An arginine on a helix of the target, a bacterial carrier domain-containing protein, stood out at the binding site, offering both a charged tip for polar partners and a long stem for hydrophobic packing. A lysine lay one turn away, and acidic residues marked another part of the site.

The target sequence was: MEELLTKVRTAFQSAFSIDPQTVTIDTVPSDVPAWDSMGHVTLASSLEQAFGLTFDVDDLMAMEDVKSICRVVQSKLGQVQRA

The starting binder, an antibody Fv, was: VH: EVQLVESGGGLIQPGGSLRLSCVVSGFTISSSNMSWIRQAPGKGLEWVSVITGSGRIYYADSVKGRFTISRDSSQNTLYLQMNSLRAEDTAVYYCARSYGTDIAWGQGTLVTVSS VL: DIQMTQSPSPLSASVGDRVTITCQASQDIGFFLNWYQQKPGKAPKLLIHDASTLQAGVPSRFSGSGSGTDFTFTISSLQPEDIATYYCQQDLNTRWTFGGGTKVEIK

Backbone model:
């Protein structure tokens, strides 16, 4: 989990140019001004690059906060390993 | 206030069909993942099916090909069409809503498959 | 599918005892594990989400811990109203799987 969160923080830094240490498991979109509709797409792209994943519409809709991002990423990584 | 109310359960013979309904209130059904979970008498909980907010559908292997989950957003209702029913499908069927970290359950409807 | 193995089942304890229930996942699920309480004739009630976070209104004698594959649910001092069956459930993905349940009974 900590290793996963570290990569998520890096994606936030890449997408929004913010201090990655300010991103915690409890971070929500209202904590990050740049995390709007367009920012969400940018963040998703940064996450795809950081983890080597491809997100579908359900994944994007589920990424409501940092905790949910971690859930989606971990679930998707489990699917890739099984393929 | 979130409420889920299941209906449509009853006694049916093996090979028969039955349609369960789950009427929801307090949220728009397409904004959430909606699931069916069942519990055979005296047994544990078994996930049956889910329809996601975007409309993706998954089934447990034990019901795939026989059960069909669907929803009607205009009526805020979740459905489970159960065909080719077997004795092992006897259970209380619950619908559940998953939204964020919260999971809300209905009170269940009993399906009995017996000759 | 992710298999959830729950123990003990059943469990007998006295009022005031510390009760411990464990749950093991067949693969790493992070902290995405829920605990439910179910009383006879009732729907399951979510007590704990994300391994350790109590739902609003849940008494502080209930707690959860763990991550990865090994999880623990604890009642610090068993009360008569805690007699129920408890289930763990992985919430990593939408294909939910549940532990077999632990029926907690009074000695």
């Amino acid at each position: 989990m900590e290793e996963l969160l570290t990569k998520v923080r890096t994606a936030f830094q890449s997408a929004f140019s913010i201090d990655p240490q300010t991103v915690t498991i409890d971070t929500v979109p209202s904590d990050v001004p740049a995390w709007d509709s367009m920012g969400h797409v940018t963040l998703a792209s940064s996450l795809e690059q950081a983890f080597g994943l491809t997100f579908d519409v359900d994944d994007l809709m589920a990424m409501e906060d940092v905790k949910s991002i971690c859930r989606v990423v971990q679930s998707k990584l489990g699917q890739v390993q099984r393929a | 206030e979130v409420q889920l109310v299941e209906s449509g359960g009853g006694l049916i013979q093996p090979g028969g069909s039955l349609r369960l309904s789950c009427v929801v209130s307090g949220f728009t059904i397409s904004s959430s993942n909606m699931s069916w979970i069942r519990q055979a008498p005296g047994k544990g909980l078994e996930w049956v099916s889910v329809i996601t907010g975007s409309g993706r559908i998954y089934y447990a292997d034990s019901v795939k090909g026989r059960f069909t989950i669907s929803r009607d957003s205009s009526q805020n209702t979740l459905y489970l069409q159960m065909n080719s029913l077997r004795a092992e499908d006897t259970a209380v069927y619950y619908c559940a809503r998953s939204y964020g970290t919260d999971i809300a359950w209905g009170q269940g409807t009993l399906v009995t498959v017996s000759s | 599918d992710i298999q959830m193995t729950q123990s003990p089942s059943p469990l007998s304890a006295s009022v005031g005892d510390r009760v411990t229930i464990t749950c093991q996942a067949s693969q790493d699920i992070g902290f995405f594990l829920n605990w439910y309480q179910q009383k006879p004739g009732k729907a399951p009630k979510l007590l704990i989400h994300d391994a350790s976070t109590l739902q609003a209104g849940v008494p502080s004698r209930f707690s959860g811990s763990g991550s990865g594959t090994d999880f623990t649910f604890t009642i610090s001092s068993l009360q008569p109203e805690d007699i129920a069956t408890y289930y763990c459930q992985q919430d990593l993905n939408t294909r939910w799987t549940f532990g077999g349940g632990t029926k907690v009974e009074i000695k």

Residues are numbered sequentially along each chain, not by an antibody scheme. All structures and binding outcomes here were computed rather than measured.

In the starting model, heavy-chain Thr52, Ser54 and Arg56 of CDR-H2 gathered around target Asp58, with Arg56 also reaching target Asp56. Light-chain Asp50 paired with target Lys67 and Arg71, and light-chain Asp91 with the same arginine. Light-chain Phe31, Phe32 and Leu92 supplied hydrophobic packing.

The first mutant combined heavy-chain G53R with light-chain D91A and N93L. Gly53 had only grazed target Met61, and Asn93 target Ser75, whereas Asp91 had held target Arg71 through a salt bridge and a backbone hydrogen bond. The mutant ranked better and became the baseline. Arg53 packed against target Met61 and paired with Glu64, while Leu93 rested on target Ser75. These gains apparently outweighed the loss of the Asp91 bonds and of the bridge from heavy-chain Arg56 to target Asp58, although no single substitution could be credited.

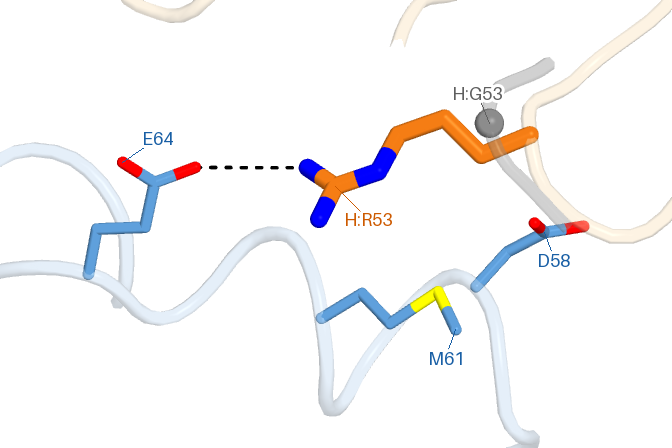
Heavy-chain G53R is shown with the old side chain in gray, the new one in orange, and target Asp58, Met61 and Glu64 in blue. Dashes in these pictures mark polar contacts in a single prediction; only those that persist from model to model count as bonds in the text.

Light-chain T53S removed a methyl group from a CDR-L2 residue that had no consistent contact with the target. Predicted binding was essentially unchanged, and the baseline was kept. Serine found no lasting partner either, which probably explained the indifference.

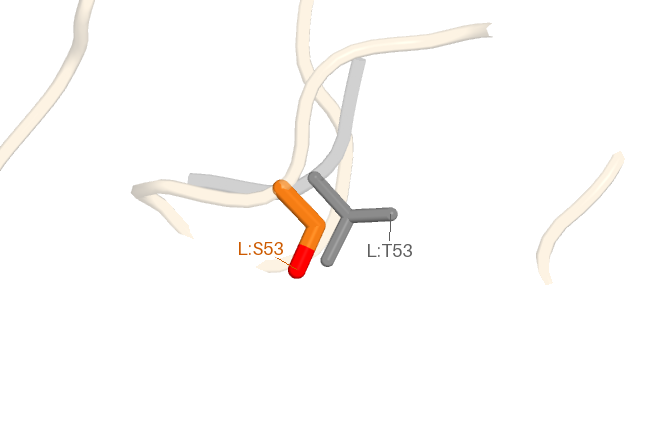
Light-chain T53S is shown with no target residue near enough to draw.

Heavy-chain R56L was next combined with light-chain G30A and F32Y in CDR-L1. Arg56 had paired with target Asp56, Gly30 had brushed target Met1 and Gln74, and Phe32 had packed against target Met1, Cys70 and Arg71. This mutant ranked far worse and was dropped. It could not be placed reliably on the target; the lost charge, or crowding by the added methyl or hydroxyl, might have been responsible.

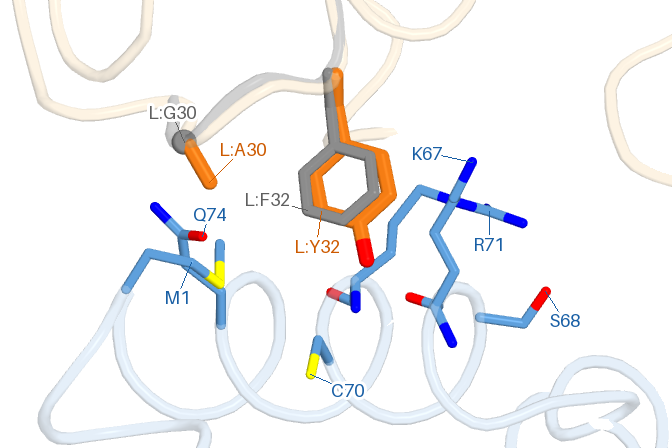
Light-chain F32Y and G30A are overlaid on the baseline pose near target Met1, Cys70, Arg71 and Gln74.

Light-chain D28H altered a CDR-L1 residue whose backbone hydrogen-bonded to target Gln74. The modelled interaction got weaker, so aspartate stayed. Histidine also hydrogen-bonded to that glutamine, and the contacts did not explain the decline.

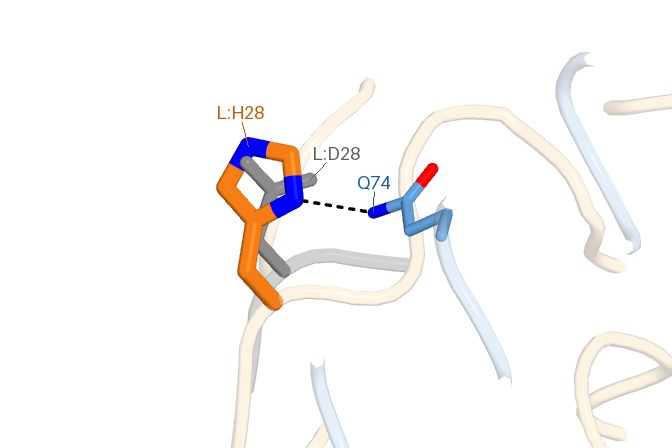
Light-chain D28H is shown beside target Gln74.

In CDR-L3, light-chain L92F replaced a leucine lying against target Arg71, Gln74 and Ser75. The substitution was predicted to impair binding severely and was not kept. No dependable binding geometry emerged, perhaps because the larger, rigid ring could not fit the helix surface as leucine had.

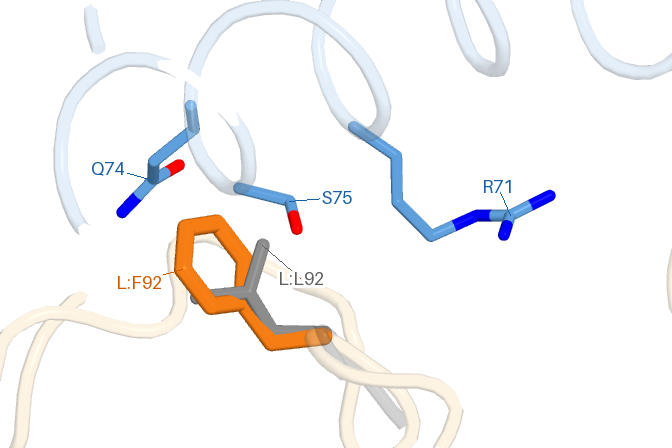
Light-chain L92F is overlaid on the baseline pose beside target Arg71, Gln74 and Ser75.

Light-chain D50Q put a neutral amide in place of the CDR-L2 carboxylate that paired with target Lys67. It ranked far worse, and Asp50 was retained. The mutant's placement was uncertain, but the result suggested that the lysine needed a negative partner, a short one, or both.

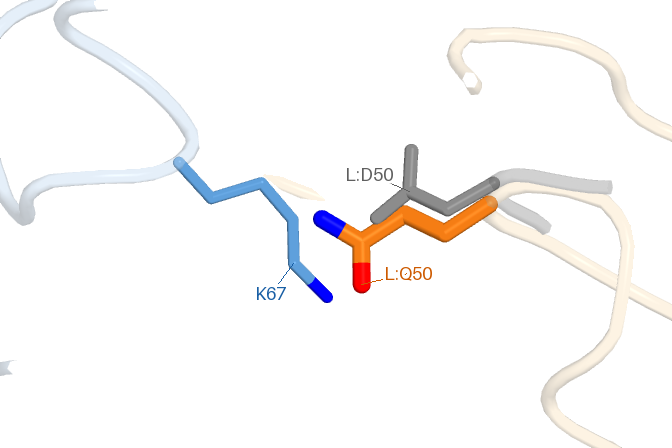
Light-chain D50Q is overlaid on the baseline pose beside target Lys67.

Light-chain F32H exchanged the ring that covered target Met1, Cys70 and Arg71 for an imidazole. The modelled interaction became much weaker, and the baseline stood. With no trustworthy complex to inspect, a likely reason was that the smaller, more polar ring matched those sulfur-containing side chains and the arginine stem poorly.

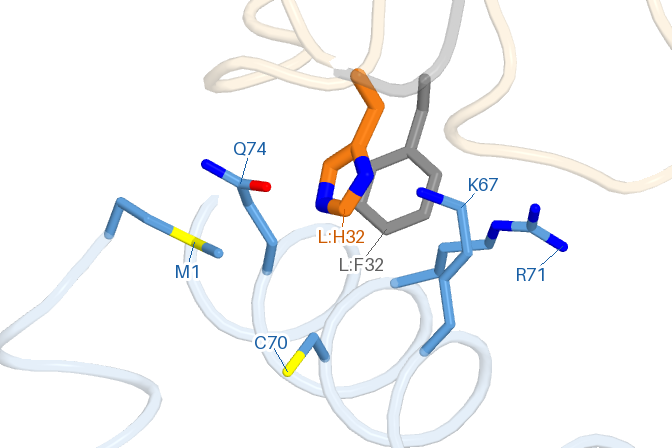
Light-chain F32H is shown among target Met1, Lys67, Cys70, Arg71 and Gln74.

Heavy-chain R56K changed the arginine that both packed against and paired with target Asp56. It was predicted to improve binding and entered the baseline. Lysine kept the salt bridge without the packing, and light-chain Phe31 lost contact with target Met1. A positive charge thus seemed sufficient here, though the contacts did not reveal why lysine was preferred.

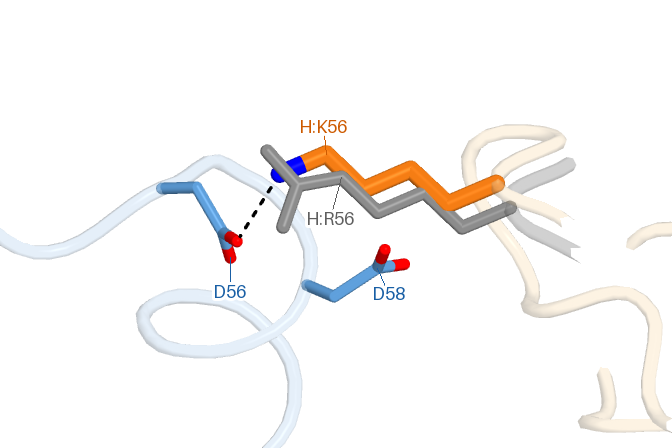
Heavy-chain R56K is shown with target Asp56 and Asp58.

Another mutant joined heavy-chain S54G to light-chain D28Y and F32A. Ser54 had touched target Val57 and hydrogen-bonded to Asp58 through both side chain and backbone. Asp28 had bonded to target Gln74, and Phe32 had covered target Cys70 and Arg71. The combination ranked far worse and was discarded. It had no well-defined position on the target, plausibly because it lacked both a bonding hydroxyl and a packing ring, although the tyrosine could also have contributed.

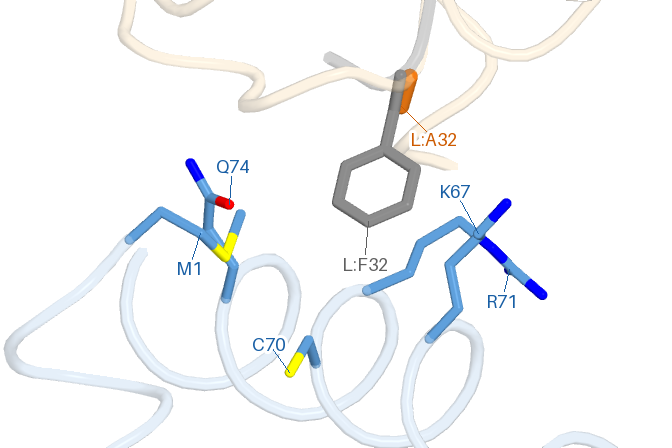
Light-chain F32A is overlaid on the baseline pose near target Met1, Cys70 and Arg71.

Heavy-chain R53L came with light-chain F32E and L92N. Arg53 had engaged target Met61 and Glu64, while Phe32 and Leu92 had together covered target Cys70, Arg71, Gln74 and Ser75. Predicted binding was greatly impaired, leaving the baseline in place. The new contacts could not be assigned, but removing a salt bridge while making two hydrophobic residues polar probably undermined both chains' hold.

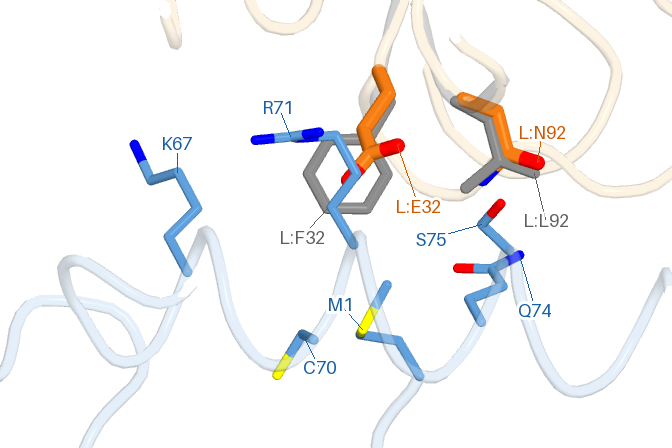
Light-chain F32E and L92N are overlaid on the baseline pose near target Cys70, Arg71, Gln74 and Ser75.

Heavy-chain T52K was tested with light-chain I29S and L92E. Thr52 had hydrogen-bonded to target Asp58, Ile29 had skimmed target Gln74, and Leu92 had lain against target Arg71, Gln74 and Ser75. The mutant ranked far worse and was set aside. Although both new charges looked complementary to nearby target residues, no convincing complex resulted. Lost leucine packing was one possible cause among the three changes.

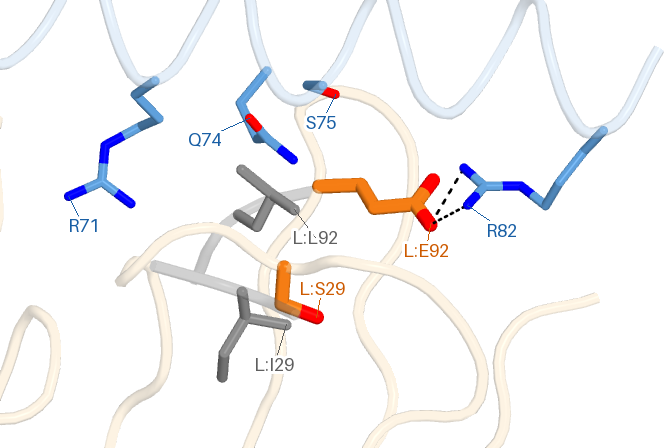
Light-chain L92E and I29S are shown with target Arg71, Gln74, Ser75 and Arg82.

Heavy-chain T52R and T101N replaced two threonines, the first bonded to target Asp58 and the second, in CDR-H3, without a regular partner. The modelled interaction got much stronger, and both substitutions joined the baseline. Arg52 packed against target Asp58 and formed a salt bridge with it, despite lying near the like charge of target Arg71. Asn101 hydrogen-bonded to target Lys67. Heavy-chain Arg53 gained a bond to the backbone of target Met61, and heavy-chain Ser54 and Lys56 now packed against target Asp58, though the serine lost its backbone bond. A closer fit of CDR-H2 and the new CDR-H3 contact may both have helped.

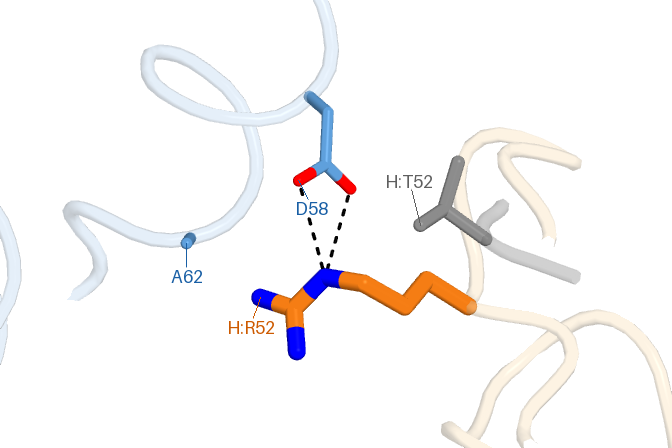
Heavy-chain T52R is shown with target Asp58 and Ala62.

Heavy-chain R52T and light-chain A91D restored two starting residues. Arg52 had paired with target Asp58, while Ala91 had scarcely reached target Arg71. The pair ranked far worse, and neither was kept. Thr52 recovered its hydrogen bond, and light-chain Asp91 and Asp50 both formed salt bridges with target Arg71, but CDR-H2 lost its packing around target Asp58 and its bond to Met61. That arrangement seemed to matter more than extra charge pairs, although the two reversions were not tested separately.

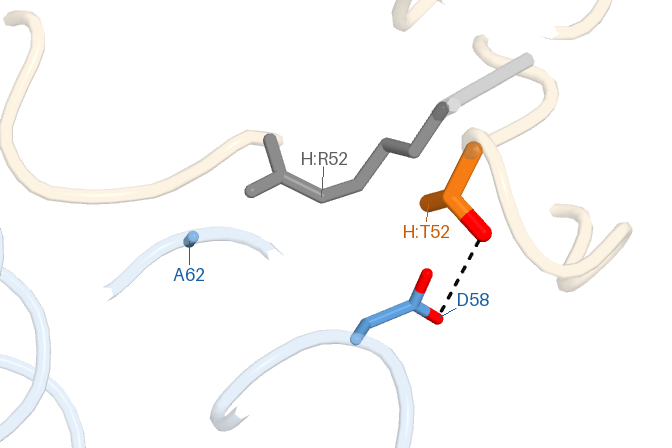
Heavy-chain R52T is shown with target Asp58 and Ala62.

Light-chain T94N changed a CDR-L3 residue that made no persistent contact. The mutant ranked better and became the baseline. Asparagine hydrogen-bonded to target Arg71, probably because its amide reached farther than the threonine hydroxyl.

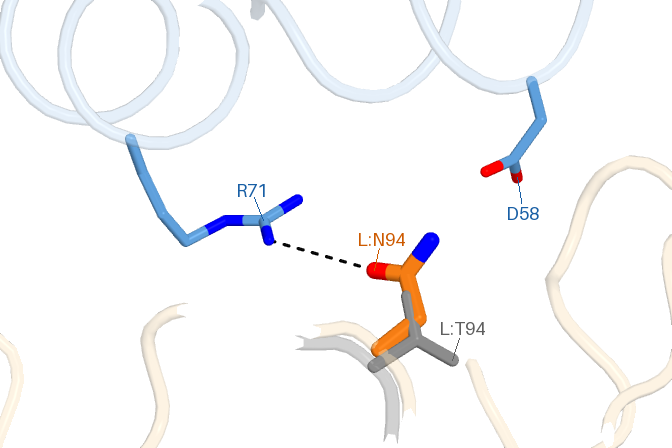
Light-chain T94N is shown with target Asp58 and Arg71.

Heavy-chain R52S, R53K and N101D altered, respectively, the partners of target Asp58, of Met61 and Glu64, and of Lys67. Together they were predicted to impair binding greatly and were rejected. Ser52 hydrogen-bonded to target Asp58, Lys53 kept the bridge to target Glu64 but released Met61, and Asp101 paired with target Lys67. Target Arg71 lost hydrogen bonds from light-chain Leu92 and Asn94 while gaining one from the light-chain Ala91 backbone. The smaller side chains probably could not reproduce the arginines' combined packing and bonding, though the aspartate might have shared the blame.

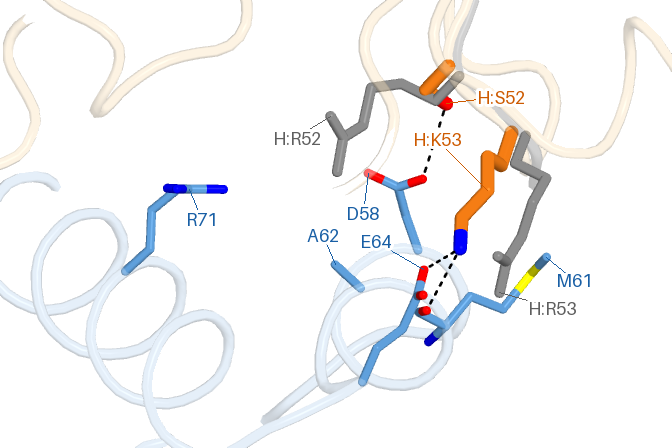
Heavy-chain R53K and R52S are shown with target Asp58, Met61, Glu64 and Arg71.

Heavy-chain S54N enlarged the serine that nestled against and hydrogen-bonded to target Asp58. The modelled interaction got far weaker, so serine remained. Asn54 lay against target Met61 instead. Heavy-chain Lys56 gained a salt bridge to target Asp58, but heavy-chain Arg52 lost its hold there, and heavy-chain Arg53 lost its bond to the target backbone. One slightly larger side chain had apparently disturbed the loop's whole network.

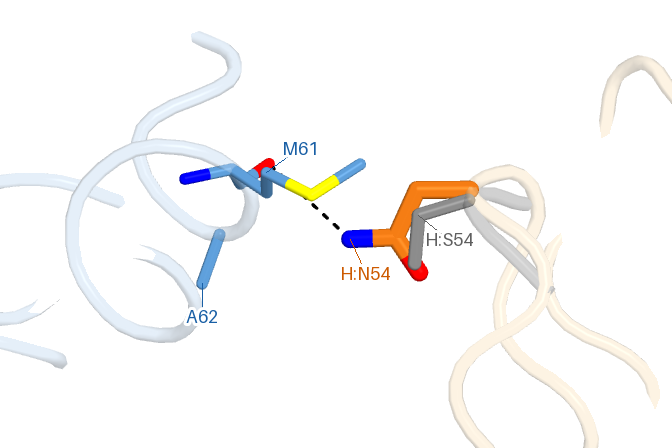
Heavy-chain S54N is shown near target Met61 and Ala62, with the baseline binder overlaid on the mutant's pose.

The best design carried heavy-chain T52R, G53R, R56K and T101N with light-chain D91A, N93L and T94N. It ranked far better than the start, and its interface was predicted with confidence.

Its sequence was: VH: EVQLVESGGGLIQPGGSLRLSCVVSGFTISSSNMSWIRQAPGKGLEWVSVIRRSGKIYYADSVKGRFTISRDSSQNTLYLQMNSLRAEDTAVYYCARSYGNDIAWGQGTLVTVSS VL: DIQMTQSPSPLSASVGDRVTITCQASQDIGFFLNWYQQKPGKAPKLLIHDASTLQAGVPSRFSGSGSGTDFTFTISSLQPEDIATYYCQQALLNRWTFGGGTKVEIK

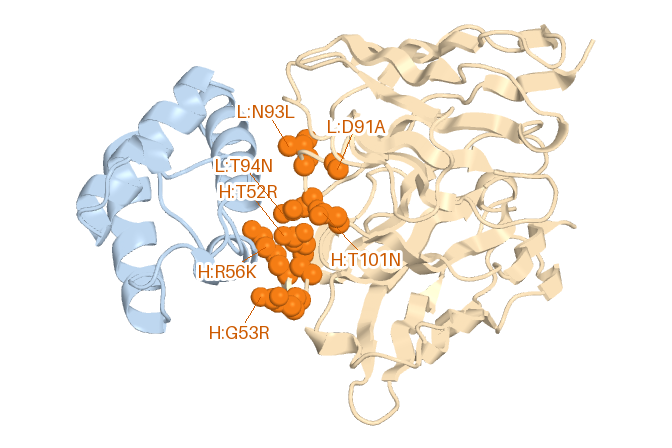
The final complex is shown with the target in pale blue, the binder in pale orange, and side chains that differ from the start as orange spheres.

Against the acidic part of this target, the predictions favored a positively charged heavy-chain loop: Arg52 for target Asp58, Arg53 for target Met61 and Glu64, and Lys56 for target Asp56, with a small Ser54 among them. At target Lys67 they favored light-chain Asp50, accompanied by heavy-chain Asn101. Target Arg71 needed no salt bridge in the best model, taking a hydrogen bond from light-chain Asn94 and hydrophobic packing from light-chain Phe32 and Leu92, with Phe31 and Leu93 extending that surface. The predictions disfavored a polar ring at light-chain 32, an aromatic ring at light-chain 92, histidine at light-chain 28, a neutral amide at light-chain 50, and the bulkier asparagine at heavy-chain 54.